# Fitting a minibinder to a TerB family protein

The site on this TerB family tellurite resistance protein, from an Acidobacteriota bacterium, posed a mixed chemical problem. Aromatic and aliphatic side chains lay among acidic and basic ones, so a binder had to cover oily surface without stranding charges away from water.

Target sequence: MDIPLAERGNYYRGLLVLIRKDRVISARERDLMIRLGQGLDFDPRFCEGVIDEVLKNPHIKSKPMKFSDPGIARLFVRDALMIAGIDGEIHPDEWTWIRAVARKNGLTDREIGDGAGSPPPVEPFPG

Starting minibinder, 85 residues: EMTLEEAIEEFRKDIEEVKEAIKNGDSTEELFPMLAKLFLQYWEIADLLDDDDDDDDDEKVINELQQDFWEQLFKVQKKRKKEKQ

Every structure and binding outcome described here was computed, not measured. Each step edited the current lead, meaning the best design so far, and only improvements were carried forward. Residues belong to the binder unless marked as the target's.

## Step 1: A46→Q/W70→F

A46 in helix 2 grazed target R13, while W70 in helix 3 rested on target G9 and F42. With both edits introduced, predicted affinity rose, and the variant became the current lead. Q46 brushed target N10 and R13, and F70 kept only target F42. A smaller ring may have fitted better, or glutamine may have suited its polar neighbors, but the effects were not separated.

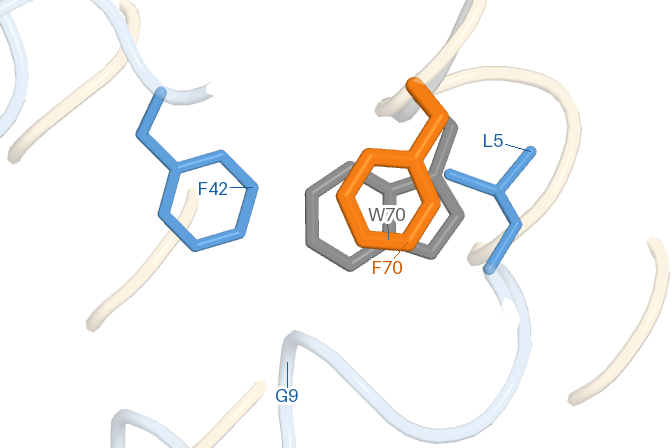
W70→F beside target L5, G9 and F42, with the old side chain gray, the new one orange and target residues blue. Each close-up shows one of several predicted models, with close polar atoms joined by dashes; the discussion ignores those that don't recur across predictions.

## Step 2: Q66→R/R80→H

In helix 3, Q66 hydrogen-bonded to the backbone of target A6, and R80 formed a salt bridge with target D43. Per the model, the pair probably left recognition intact. R66 still leaned on target A6, while H80 only skimmed target D43 and R45. Neither lost polar bond seemed essential.

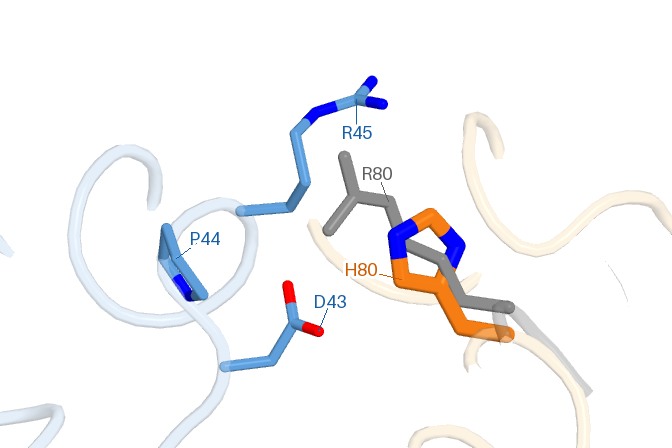
R80→H beside target D43, P44 and R45.

## Step 3: F32→R/D47→W

In helix 2, F32 covered target D43, R45 and F46, and D47 hydrogen-bonded to target K63. Taken together, the edits appeared to disfavor modelled binding strongly. R32 touched only target R45, while W47 lay along target K61, S62 and K63. Uncovering target F46 and bringing arginines together plausibly did the damage.

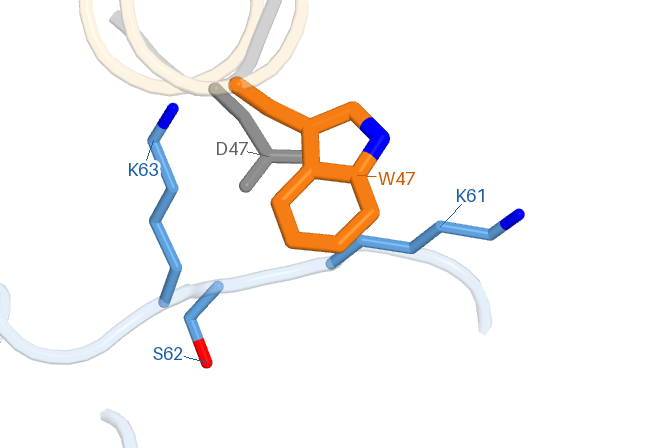
D47→W beside target K61, S62 and K63.

## Step 4: D47→E/R80→H

D47 bonded to target K63, and R80 paired with target D43. With these edits, the model suggested, the binder may well have bound just as before. The longer E47 gained a salt bridge to target R13 and a hydrogen bond to target S62, while H80 lost its bridge. The changes may have cancelled or simply been small.

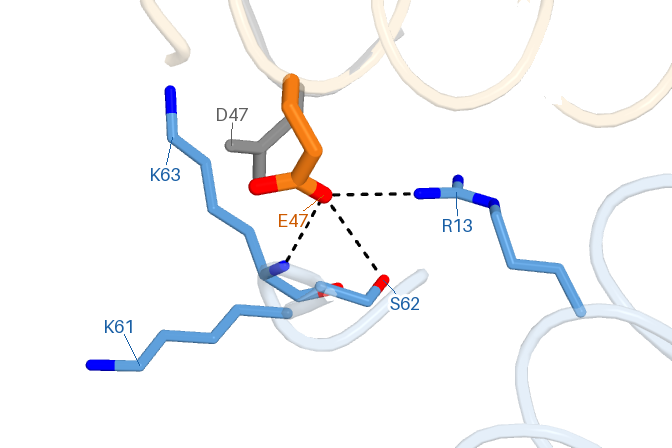
D47→E beside target R13, K61, S62 and K63.

## Step 5: F32→I/L73→I

F32 and helix 3's L73 both touched target F46, and L73 also met target F42. Seemingly, the variant's predicted affinity matched the current lead's. Both isoleucines stayed on target F46, though F69 left it. Aliphatic cover for that ring apparently sufficed.

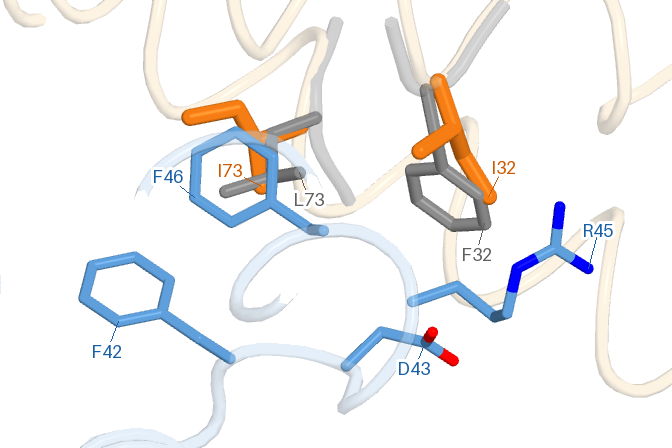
F32→I/L73→I beside target F42, D43, R45 and F46.

## Step 6: F32→N/Q77→Y

F32 lay across target D43, R45 and F46, while Q77 in helix 3 hydrogen-bonded to the backbone of target D41 and D43. Built from the current lead, the variant was computed to be neither stronger nor weaker. N32 hydrogen-bonded to target D43 and still met target F46, whereas Y77 only grazed the target's loop. The binder shifted position, perhaps compensating through new contacts such as F39 with target R13 and L16.

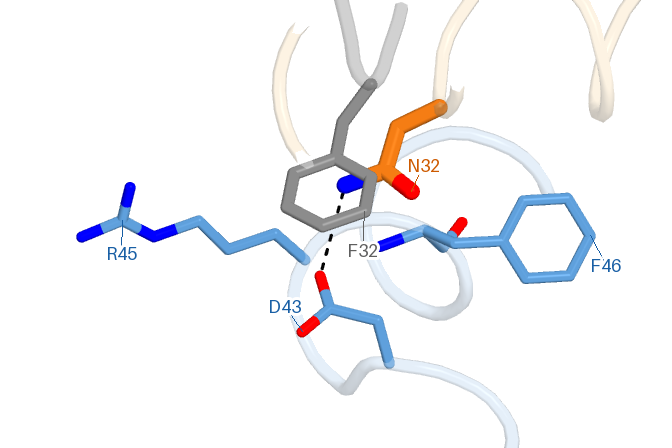
F32→N beside target D43, R45 and F46.

## Step 7: E16→A/F70→L

E16 in helix 1 had no lasting target contact, and F70 rested on target F42. With both edits introduced, predicted affinity held steady. A16 stayed clear and L70 merely brushed target L5, suggesting that a ring at position 70 was optional.

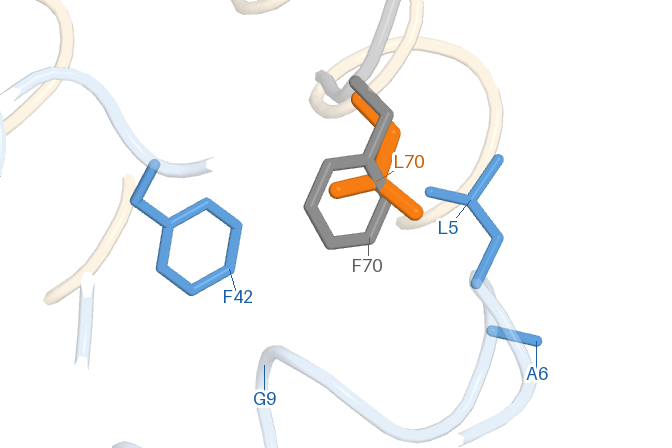
F70→L beside target L5, A6, G9 and F42.

## Step 8: F69→L/F74→M

In helix 3, F69 touched target F46, and F74 touched target L5 and D41. Per the model, the edits probably preserved recognition. L69 lost contact, and M74 scarcely reached target L5. Both rings seemed secondary, although a new hydrogen bond from Q46 to target R13 may have offset their loss.

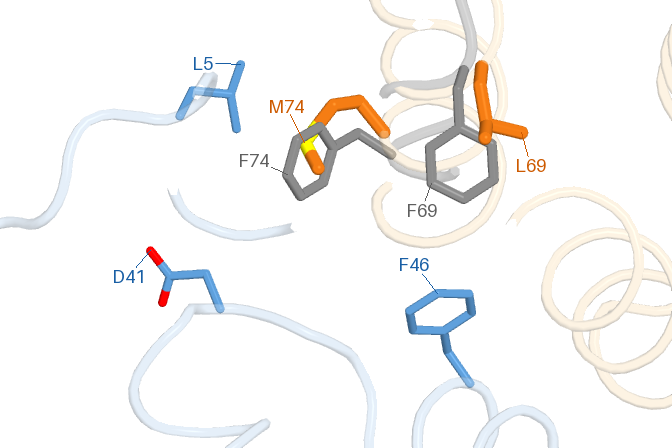
F69→L/F74→M beside target L5, D41 and F46.

## Step 9: D47→W/D51→A

D47 bonded to target K63, and D51, further along helix 2, formed a salt bridge with target K104. Taken as a pair, the edits appeared neutral for predicted binding. W47 again lay along target K61 to K63, and A51 made no lasting contact. Tolerance of W47 here pointed to F32→R as the likelier culprit in step 3.

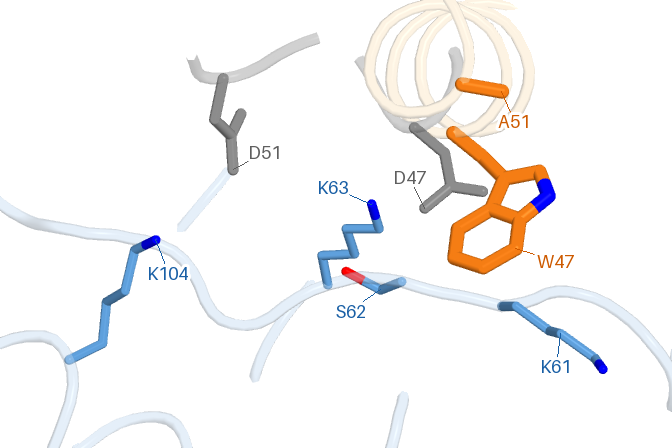
D47→W/D51→A beside target K61, S62, K63 and K104.

## Step 10: W43→V/L49→K

In helix 2, W43 spread over target R13, L16, V17, V54, I60 and S62, while L49's backbone bonded to target K63. So edited, the binder was expected to bind much as before. V43 retained target R13 and I60, and K49 kept the backbone bond. New packing by F39 on target L16 and L40 on target V54 may have replaced the indole's.

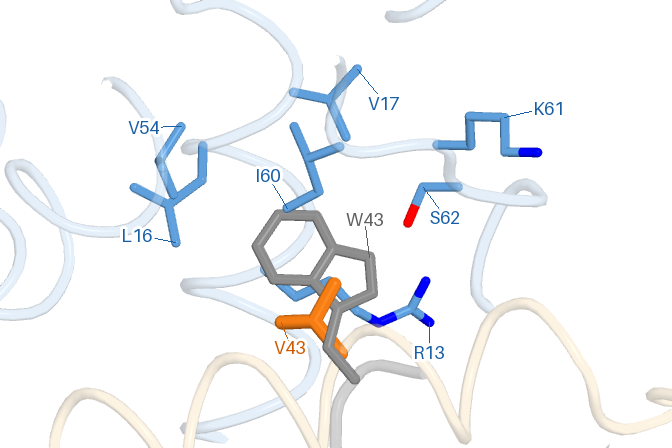
W43→V amid target R13, L16, V17, V54 and I60.

## Step 11: P33→D/F39→V

In helix 2, P33 made no lasting contact, while F39 sat against target G9, F46 and V50. The variant's predicted affinity was higher than the current lead's, so it took over. D33 formed a salt bridge with target R45, V39 kept target F46 and V50, and Q46 gained a hydrogen bond to target R13. W43 gained target V50 but lost target V17, V54 and K61. The charge pair, removal of a helix-straining proline, or repacking could each have helped.

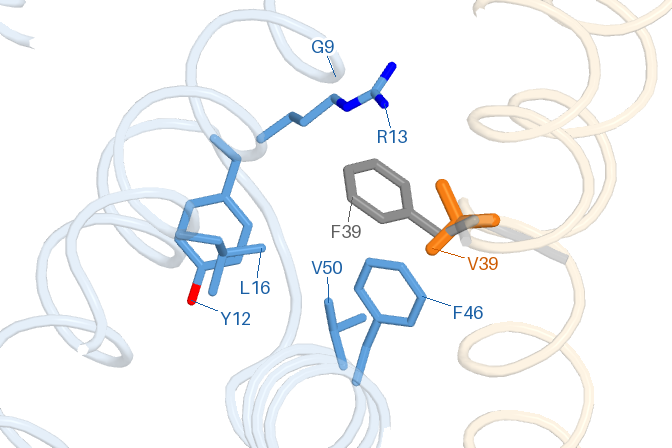
F39→V amid target G9, R13, L16, F46 and V50.

## Step 12: F32→Y/R80→F

F32 covered target D43, R45 and F46, and R80 paired with target D43. Built from the new lead, this variant was the weaker predicted binder. Y32 kept that packing and hydrogen-bonded to target D43. F80 traded the salt bridge for contact with target R45, which parted from E29 and D33. Since H80 had been tolerated, this wider disruption may explain the decline.

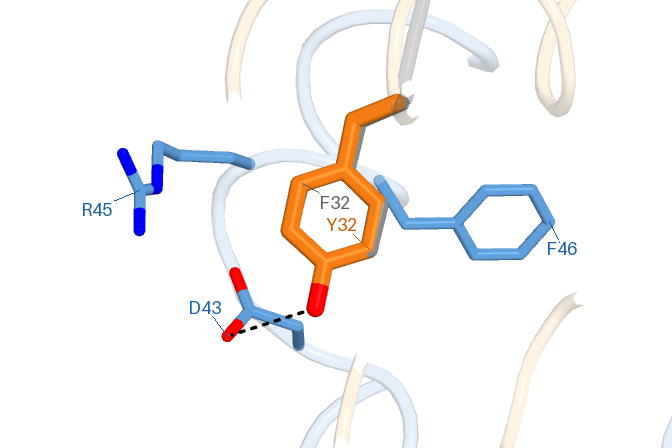
F32→Y beside target D43, R45 and F46.

## Step 13: F69→T/Q77→L

F69 touched target F46, and Q77 gripped the backbone of target D41 and D43. With both edits introduced, predicted affinity fell sharply. Neither new residue held a target contact, and leucine's side chain cannot hydrogen-bond. Each position had tolerated another replacement, so either these particular side chains or the simultaneous loss probably loosened helix 3.

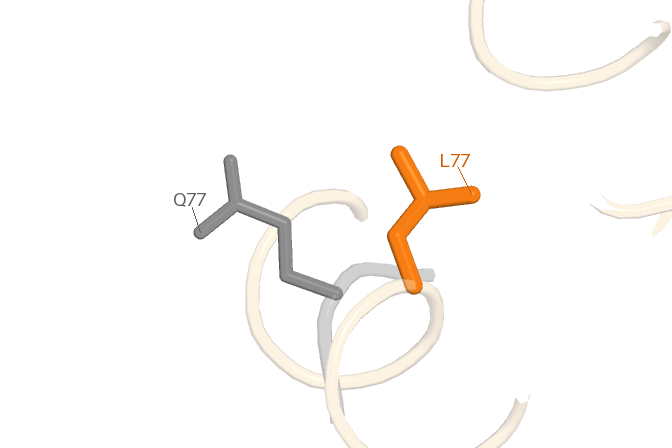
Q77→L, with the old binder overlaid on the new pose and no target residue near enough to draw.

## Step 14: V18→L/E44→D

Neither V18 in helix 1 nor E44 in helix 2 touched the target consistently. Per the model, the edits probably left recognition unchanged. L18 and D44 also stayed clear, so these conservative swaps presumably had little to affect.

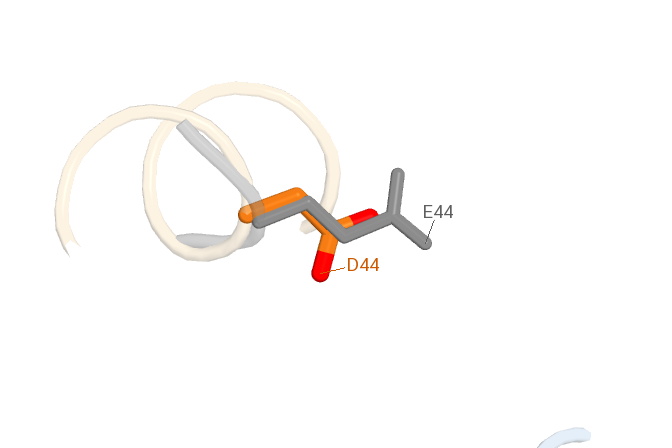
E44→D, with no target residue within drawing range.

## Step 15: W43→G/D47→E

W43 now covered target R13, L16, V50 and I60, and D47 formed a salt bridge with target R13. With these edits, the modelled binder may well have bound less avidly. G43 hardly reached target R13, E47 turned to target K61 through K63, and Q46 lost its bonds to target N10 and R13. As E47 and V43 had been tolerated earlier, glycine was the likelier cause, since it offers no side chain and destabilizes helices.

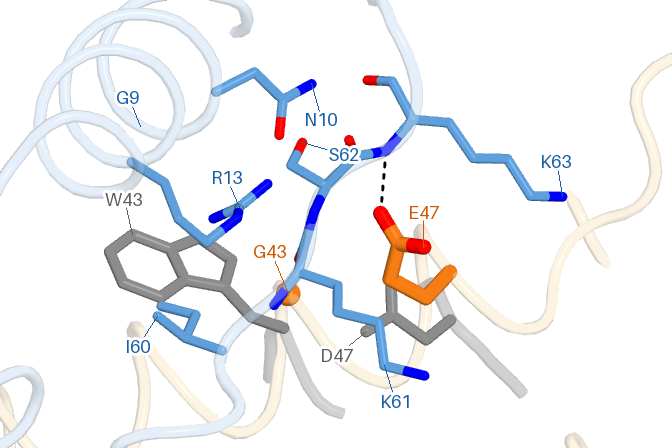
W43→G/D47→E amid target N10, R13 and I60 through K63.

## Step 16: F32→E/Q46→D

F32 lay over target D43, R45 and F46, while Q46 hydrogen-bonded to target N10 and R13. Seemingly, the variant's predicted affinity was far below the current lead's. E32 left target F46 and put negative charge near target D43, while D46 exchanged the hydrogen bonds for a salt bridge with target R13. Repulsion and lost packing probably hurt, though D46 may have contributed.

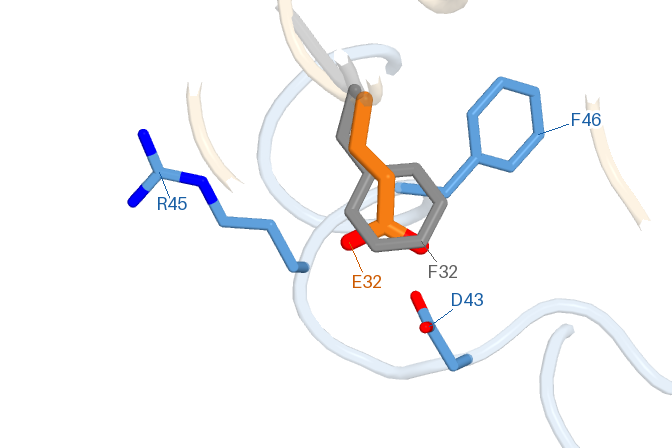
F32→E beside target D43, R45 and F46.

## The final design: P33→D/F39→V/A46→Q/W70→F

The best design combined the edits from steps 1 and 11. It was predicted to bind better than the start, with a confidently modelled interface.

Final sequence: EMTLEEAIEEFRKDIEEVKEAIKNGDSTEELFDMLAKLVLQYWEIQDLLDDDDDDDDDEKVINELQQDFFEQLFKVQKKRKKEKQ

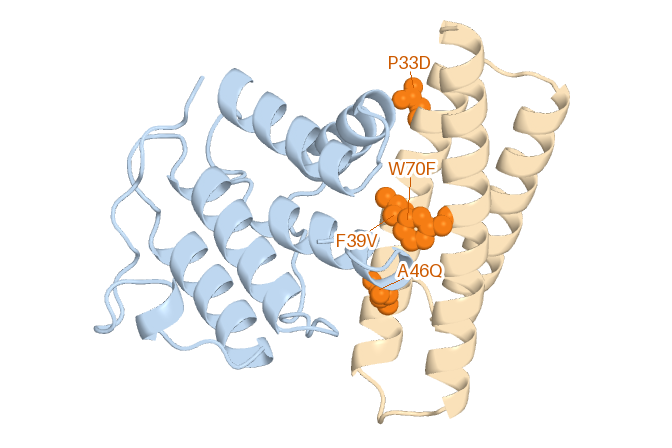
The final complex, with the target pale blue, the binder pale orange and side chains changed from the start as orange spheres.

## What this target wanted

The predictions favored hydrophobic cover over target F42, F46 and V50, supplied by F32, L35, A36, V39, F69, F70 and L73. Position 32 accepted isoleucine or asparagine, both of which still reached target F46, and position 43 accepted tryptophan or valine against target R13 and I60. Around this core, the favored design placed D33 by target R45, Q46 and D47 by target R13, Q77 on the backbone of target D41 and D43, and R80 by target D43.

The predictions argued against arginine or glutamate at position 32, glycine at 43, and the pairs F69→T/Q77→L and F32→Y/R80→F. Because edits always came in pairs, each single-position preference remained an inference.